Biochemist: The target is a DUF6898 domain-containing protein from Hyphomicrobiales, possibly just one domain of it: MKSPPFSDPNEPDLGEVYLEMTSIGGALKVSAIHVATGVEVSSMAPANAARADLQRLMLGKLRARLKREGRI

The starting binder is an antibody Fv: VH: QVQLQESGPGLVQPSQSLSITCTVSGFLLSKSLIHWVRQSPGKGLEWLGVISPLGGTTYNAAFISRLSISKDNSKSQVFFKMNSLQTNDTAIYFCVREDPSTLSFLYWGQGTLVTVSA VL: DVLMTQTPLSLPVSLGDQASISCRSSQTLQSLGGDNYLEWYLQKPGQSPKLLIYKASNRASGVPDRFSGSGSGTDFTLKISRVEAADLGVYYCFQNLYWPLTFGGGTKLEIK

Structure prediction before any mutation:
């Protein structure tokens, strides 16, 4: 099943993606995990960053990594 | 169907700890964000914290020094623990499943009343 | 923390009236993607809050079309076109864009 609402219509559908956010001090560790391949990307962000913007960023990073590795 | 149910102590004395168990069904806890929200006459609805699918947590800074959220995916249970309760911690405590498509609080438990009284 | 200010605190109506509730946030709730992460909930006595509107203007499943949400950025409105007895209770706005997630103070919709 296609991952919901963070899909960019001009990008391939990734399927299911898990997003993790963990508070570490005054920052957030943000990870996106592509369920079908197990590929994970991570970033650090300010604690006051917007959730939806971080999700969009992490999906972009994940797509780029999957393309680079020939997985999509 | 998605269900969440809180089970808590009802009455707590000041300075004691509060433990609430949220038991879930109809979805996989390992794929879900579970939030905790309380409702009190003085402060209305307050978001307290969240546990992510792989166990990462984020807490409201006002509570971070005394709040811990954990879970056991195999038991479909989320555990809420808050230390050093005072009378203004009297509230209805809810566990809530975030809808992954909208980020909205679509599924709420019925809530459990916790009264802090000497 | 994003402050959510609702007005009015109490809204007395007659059945069949239109009702309008305002919510203002201390910072924009619009993401870079353009969506506004503002929600409306109704809590009836003795019940948990129930989602009415997400992303400022989208009705949740099963919510009657007499409920409508509008606004963007920092200024949002919920309208109820013909109030029914089932609509009475406390309405909360909620932002889910920034940690900590924050609620408005509530607006009690009641019969005058």

Where do they meet?

Structural biologist: VH CDR-H2 lies along the target strand from Tyr18 to Ser23. VL CDR-L1 and CDR-L3 meet a loop and the start of a helix, from Asn48 to Asp53. Numbering runs sequentially along each chain, and residues without a VH or VL label are the target's. All structures and binding outcomes here are computed, and none has been measured.

Biochemist: Call the best design so far the template. Does VH P100T with VL L97P loosen its hold on the target?

Structural biologist: Yes, the predicted hold is greatly reduced, and the mutant has no reliable placement. VH Pro100 only grazes Pro4, but VL Leu97 rests against Ala50 and Ala52 and makes a backbone hydrogen bond with Arg51. Proline lacks an amide hydrogen and restricts the backbone, which could spoil that pairing, though either swap may be responsible.

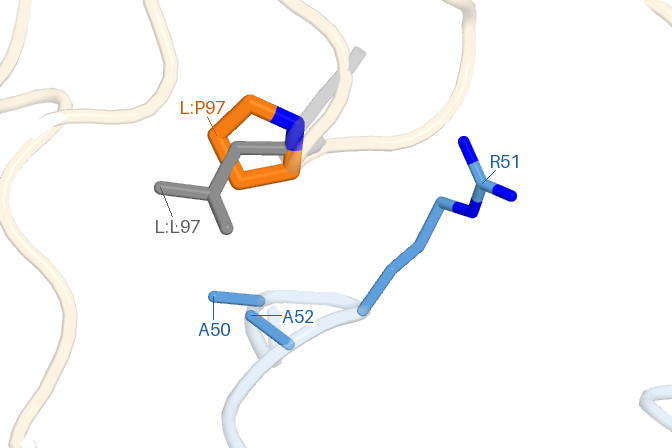
VL L97P near Ala50, Arg51 and Ala52, with the old side chain gray, the new one orange and the target's residues blue. Throughout, dashed lines are the polar contacts of just the one model drawn; the discussion ignores those that don't recur across predictions.

Biochemist: Would VH E98N make the binder better?

Structural biologist: Probably not; it looks worse. VH Glu98 in CDR-H3 forms a salt bridge with Arg51, while the shorter, neutral asparagine finds no lasting partner. VL Leu101 gains contact with Arg51, but contacts with Glu20, Leu28 and Asn48 go. The arginine seems to need its countercharge.

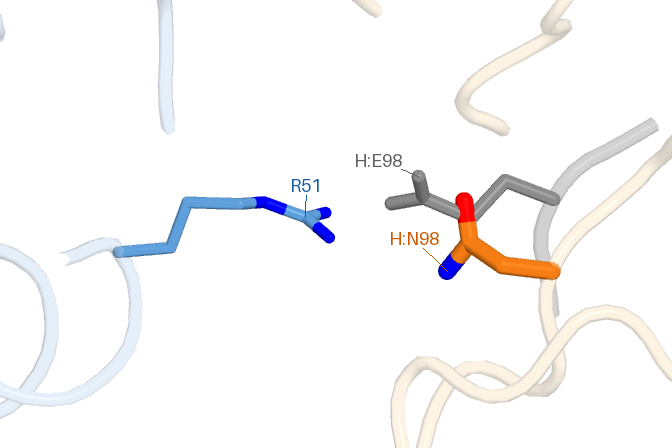
VH E98N beside Arg51.

Biochemist: Is the VH T57A mutant going to bind worse?

Structural biologist: Yes, worse, by prediction. Both residues make the same backbone hydrogen bond with Ser23, so the direct contact doesn't explain it. VH Leu54 loses its packing against Glu20, and VH Ser101 leaves Pro4. Threonine favors extended backbones and may help shape CDR-H2.

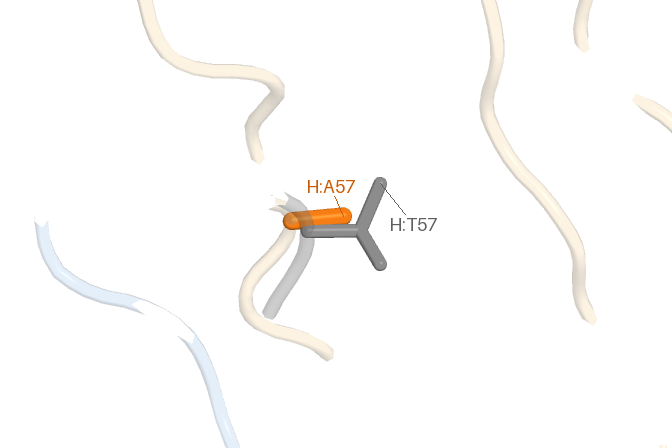
VH T57A, with no target residue close enough to be drawn.

Biochemist: Would moving to VH G55I with VL L97E improve our hit?

Structural biologist: No, it's a large predicted setback, with no trustworthy arrangement of the complex. Isoleucine might crowd the CDR-H2 turn, where VH Gly55 skims Glu20. Glutamate in place of VL Leu97 puts a negative charge beside two alanines and near Asp53. The two effects can't be separated.

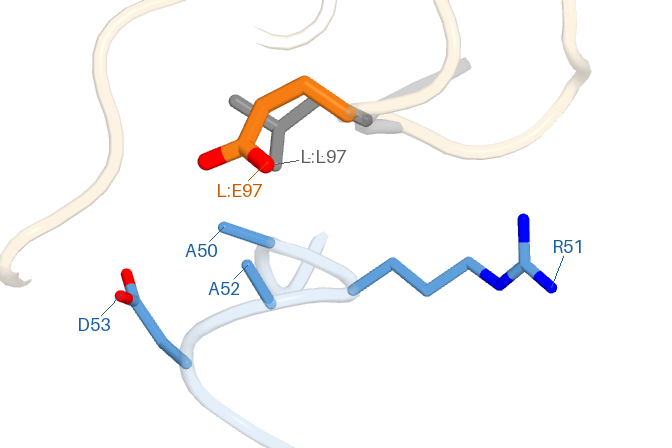
VL L97E near Ala50, Arg51, Ala52 and Asp53.

Biochemist: Does VH S52Q weaken the grip?

Structural biologist: No, the modelled grip becomes firmer. VH Ser52 in CDR-H2 hardly reaches Glu20 and Met21. Glutamine lies against Glu20 and hydrogen-bonds to the Met21 backbone, so its extra length apparently bridges a gap to the strand. VH Ser101 loses contact with Pro4, but this mutant becomes the template.

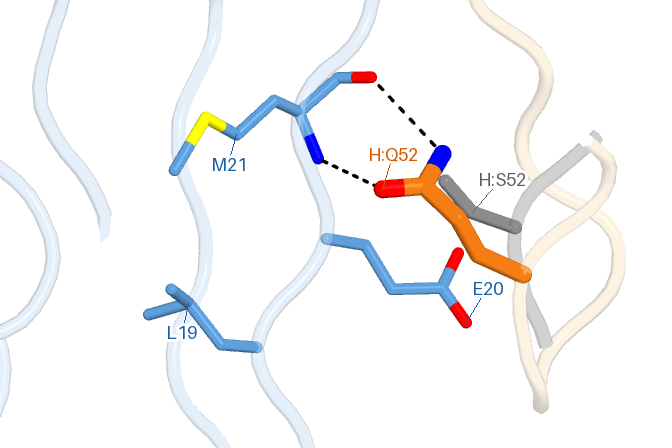
VH S52Q beside Leu19, Glu20 and Met21.

Biochemist: Would VH G55S be an improvement?

Structural biologist: Probably not; it looks unchanged. Serine, like glycine, only brushes Glu20. The turn seems to accept a small side chain without gaining from it, so glycine stays.

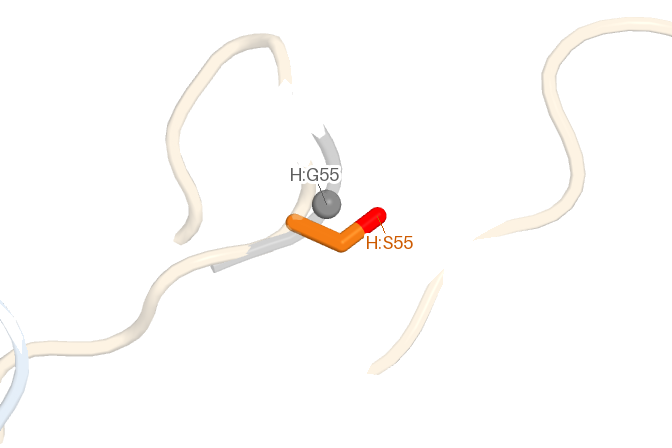
VH G55S, with no target residue near enough to be drawn.

Biochemist: Will VH S30G with VL G33L bind worse?

Structural biologist: No, about equally in the prediction. VH position 30 is marginal to Tyr18 either way. VL Gly33 in CDR-L1 skirts Asp53 and Arg56, and leucine settles against Arg56. That contact may be too peripheral to matter, and neither swap is kept.

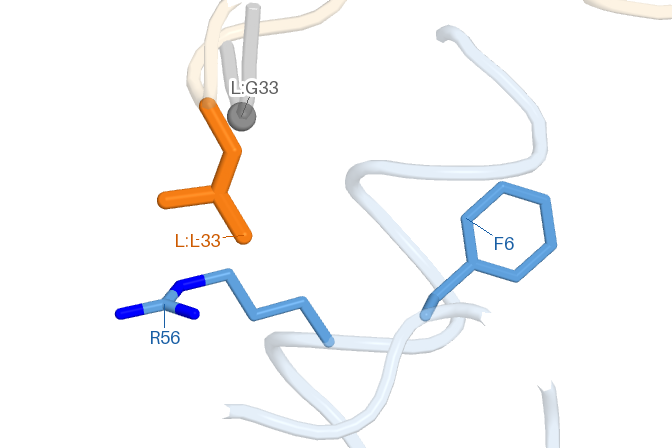
VL G33L with Phe6 and Arg56.

Biochemist: Would we gain by trading the template for VL Y37R with VL Y98V?

Structural biologist: No, the expected change is lateral. VL Tyr37 touches Ala52, whereas arginine has no stable contact. VL Tyr98 covers Asn48, Ala49 and Ala50, and the smaller valine keeps only Ala50. VL Leu97 also leaves Ala52, and VL Asn96 loses its backbone hydrogen bond to Arg51. The contacts don't explain why this costs so little, but neither ring appears essential.

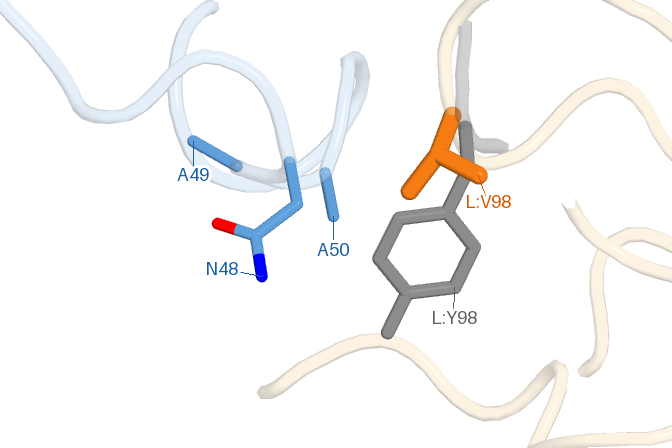
VL Y98V beside Asn48, Ala49 and Ala50.

Biochemist: Does VH Q52A reduce the hold?

Structural biologist: Yes, the computed hold is reduced. Alanine still touches Glu20 but cannot make glutamine's hydrogen bond to the Met21 backbone, and a new contact between VH Pro100 and Lys2 doesn't compensate. That supports the idea that reaching the strand's backbone matters.

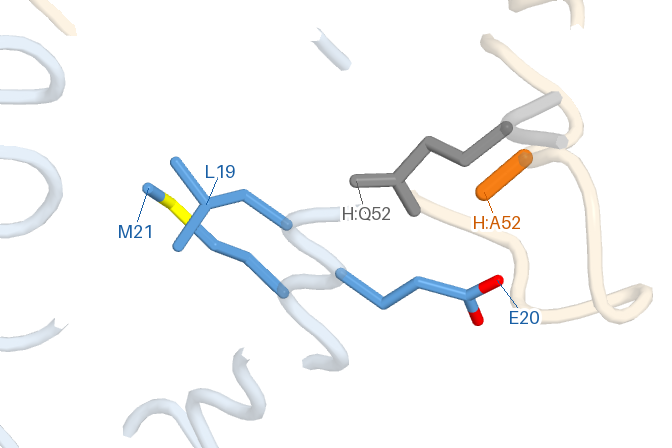
VH Q52A beside Leu19, Glu20 and Met21.

Biochemist: Would VH L103F with VL S31G make a better binder?

Structural biologist: Probably not; it looks much the same. VH Leu103 in CDR-H3 now only grazes Gln55, and phenylalanine meets Met1, on a terminus that may be too mobile to offer much. VL Ser31 brushes Ala52 and Asp53, glycine only Asp53. VH Tyr59 gains a backbone hydrogen bond to Ser23, while VL Asn96 loses its bond to Arg51 and contacts with Ile33 and Asn48 go. The template stays.

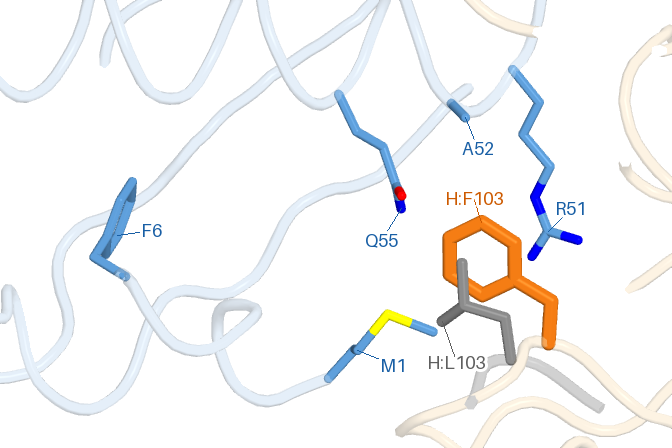
VH L103F with Met1, Phe6, Arg51, Ala52 and Gln55.

Biochemist: Is VH Q52T with VL L97R going to bind worse?

Structural biologist: Yes, it is predicted to. Threonine hydrogen-bonds to Glu20 and touches Met21, but loses glutamine's bond to the Met21 backbone. Arginine keeps the backbone pairing with Arg51 and trades Ala52 packing for a salt bridge with Asp53. VH Thr57 gains a backbone bond with Met21, while VH Thr58 and VL Asn96 lose theirs to Met21 and Arg51. The new polar contacts apparently don't repay the losses, though neither swap can be singled out.

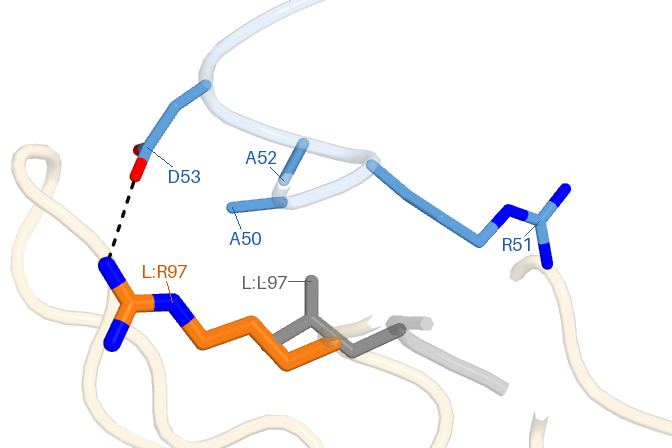
VL L97R near Ala50, Arg51, Ala52 and Asp53.

Biochemist: Would switching to VH K31M with VH P53N advance the hit?

Structural biologist: No, it's a sideways move in the model. VH Lys31 in CDR-H1 forms a salt bridge with Glu16, which methionine gives up for faint contacts with Met1, Glu16 and Tyr18. Asparagine keeps VH Pro53's contact with Tyr18 and adds a backbone hydrogen bond to Glu20. The swaps may cancel, or both may matter little.

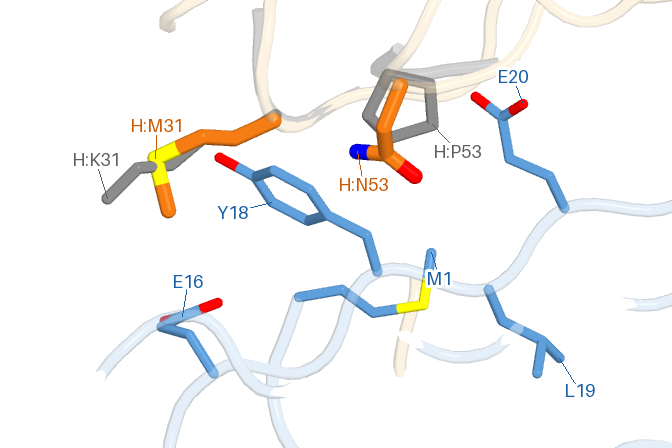
VH K31M and VH P53N with Met1, Glu16, Tyr18, Leu19 and Glu20.

Biochemist: Does VH Q52K with VL L101D loosen the hold?

Structural biologist: Yes, the predicted hold drops sharply, and no dependable complex emerges. VH Gln52 bonds to Met21, and VL Leu101 in CDR-L3 just reaches Arg51. Lysine near Glu20 and aspartate near Arg51 sound complementary, but burying charges costs them their water, and lysine might also repel Arg51. Either swap could be the cause.

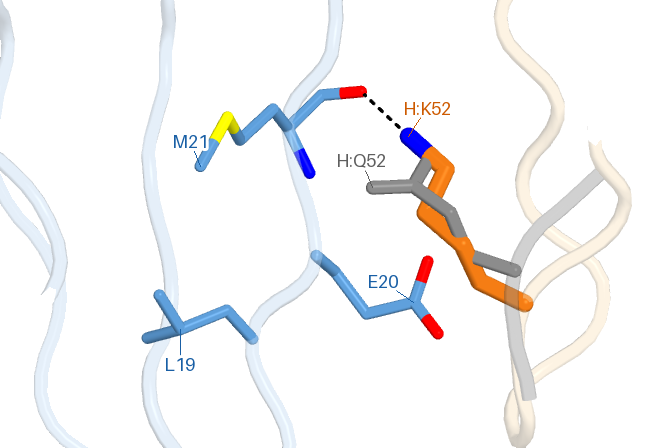
VH Q52K beside Leu19, Glu20 and Met21.

Biochemist: Would VH L33I with VH Q52W make the binder better?

Structural biologist: Probably, yes. VH position 33 only skims Arg51 with either residue. Tryptophan keeps the hydrogen bond to the Met21 backbone and spreads its ring across Leu19, Glu20, Met21 and Arg51, linking the strand and helix. VH Tyr59 gains a backbone bond to Ser23, while VL Asn96 loses its bond to Arg51 and VL Tyr98 leaves Asn48. The contacts point toward tryptophan, but the swaps come together, and both enter the template.

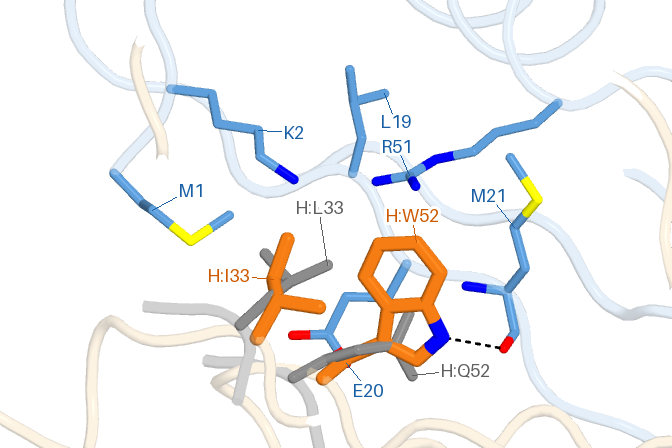
VH Q52W and VH L33I with Met1, Lys2, Leu19, Glu20, Met21 and Arg51.

Biochemist: Will the VH W52S mutant bind worse?

Structural biologist: Yes, worse, as computed. Serine retains only the Glu20 contact, losing the wider packing and the Met21 hydrogen bond. VH Tyr59 lets go of Ser23, though VH Lys31 picks up Tyr18. Since VH Ile33 is still present, this isolates tryptophan's advantage over serine.

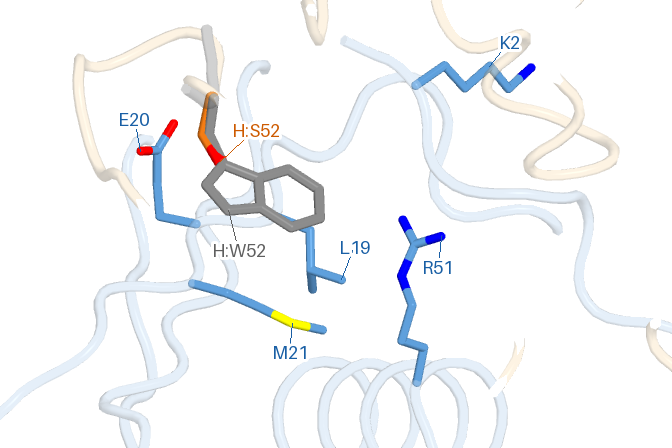
VH W52S with Lys2, Leu19, Glu20, Met21 and Arg51.

Biochemist: Would replacing the template with VH L54K plus VL S31V improve our hit?

Structural biologist: No, the model shows a large setback. VH Leu54 lies against Tyr18, Glu20 and Ile33, with a backbone hydrogen bond to Glu20. Lysine keeps all but Tyr18, yet forms no salt bridge. VH Pro53 also leaves Tyr18, and backbone bonds from VH Gly56 to Glu20 and VL Leu32 to Asp53 disappear. Valine adds packing against Ala52, and contacts appear with Pro5 and Phe6. A charge may suit the Tyr18 and Ile33 patch poorly, but valine could also be disturbing CDR-L1.

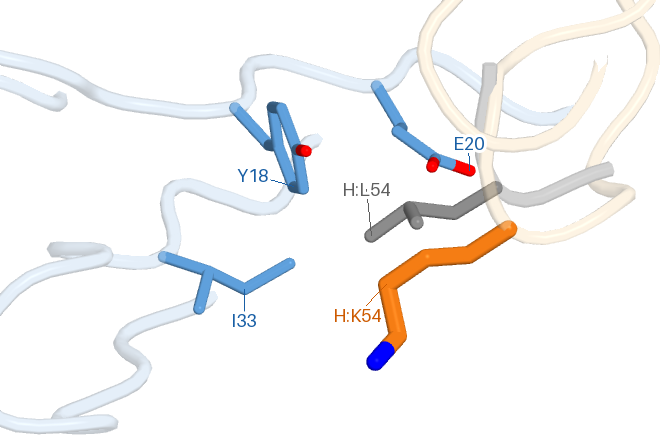
VH L54K beside Tyr18, Glu20 and Ile33.

Biochemist: Does VL L97I with VL Y98F weaken the hold?

Structural biologist: No, the expected hold is essentially unaffected. Isoleucine preserves the contacts with Ala50 and Ala52 and the backbone bond with Arg51. Phenylalanine covers Ala49 and Ala50 as tyrosine does, so the hydroxyl seems dispensable. Neither swap is carried forward.

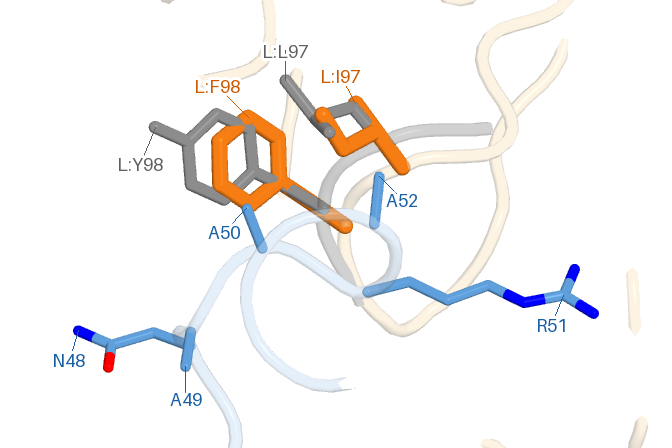
VL L97I and VL Y98F along Asn48, Ala49, Ala50, Arg51 and Ala52.

Biochemist: Would VH T58F make it better?

Structural biologist: Probably not; it looks level with the template. Phenylalanine exchanges threonine's hydrogen bond to the Met21 backbone for packing against Thr22, Ser23 and Leu28, and VL Tyr98 regains Asn48. However, VH Trp52 leaves Leu19, and VH Gly56 and VH Thr57 lose their backbone bonds to Glu20 and Ser23. The added surface seems to be paid for in strand pairing.

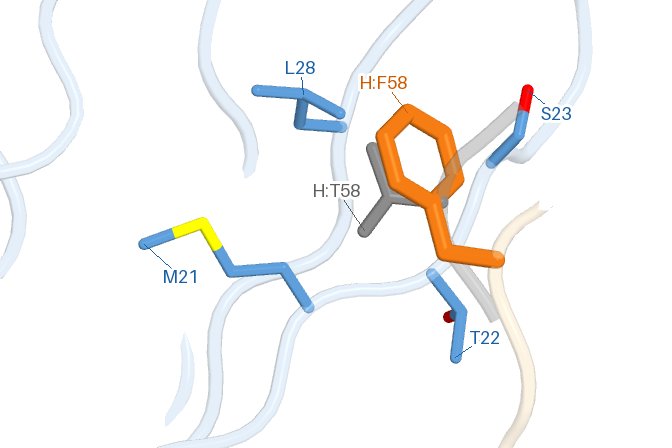
VH T58F beside Met21, Thr22, Ser23 and Leu28.

Biochemist: Which design is best overall?

Structural biologist: The one that differs from the start by VH L33I and VH S52W. It is predicted to bind far better, with a confidently modelled interface: VH: QVQLQESGPGLVQPSQSLSITCTVSGFLLSKSIIHWVRQSPGKGLEWLGVIWPLGGTTYNAAFISRLSISKDNSKSQVFFKMNSLQTNDTAIYFCVREDPSTLSFLYWGQGTLVTVSA VL: DVLMTQTPLSLPVSLGDQASISCRSSQTLQSLGGDNYLEWYLQKPGQSPKLLIYKASNRASGVPDRFSGSGSGTDFTLKISRVEAADLGVYYCFQNLYWPLTFGGGTKLEIK

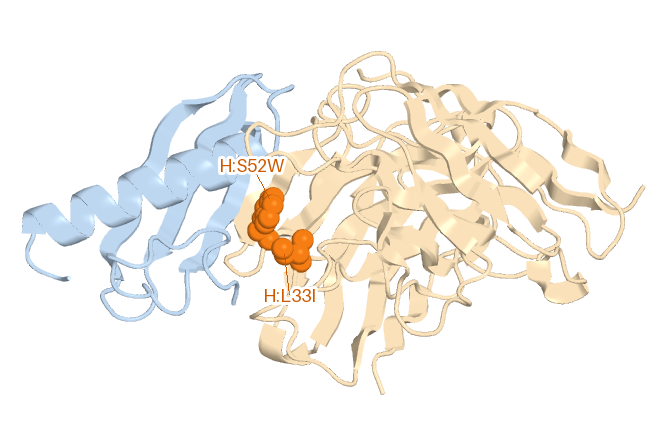
The whole final complex, with the target pale blue, the binder pale orange and the side chains that differ from the start as orange spheres.

Biochemist: So what does this target want from a binder?

Structural biologist: The predictions favor a CDR-H2 that hydrogen-bonds along the strand from Glu20 to Ser23. VH position 52 does best with tryptophan, which reaches the Met21 backbone and packs broadly, including against Arg51. Glutamine helps too, while serine and alanine fall short. Around it, they favor keeping nonpolar VH Leu54 over Tyr18 and Ile33, glycine or serine at VH 55, and threonine at VH 57.

At the helix, they favor acidic VH Glu98 opposite Arg51, and leucine or isoleucine at VL 97, against Ala50 and Ala52 with its backbone paired to Arg51. VL Trp99 also contacts Met21 and Arg51, but is never varied. VL 37 and VL 98 look tolerant, and extra contacts with Met1 or Arg56 bring no evident gain.

They argue against shrinking VH 52, neutralizing VH 98 or trimming VH 57 to alanine. Proline or a charge at VL 97, a charge at VH 52, VH 54 or VL 101, and bulk at VH 55 also look best avoided, though that evidence comes only from paired swaps.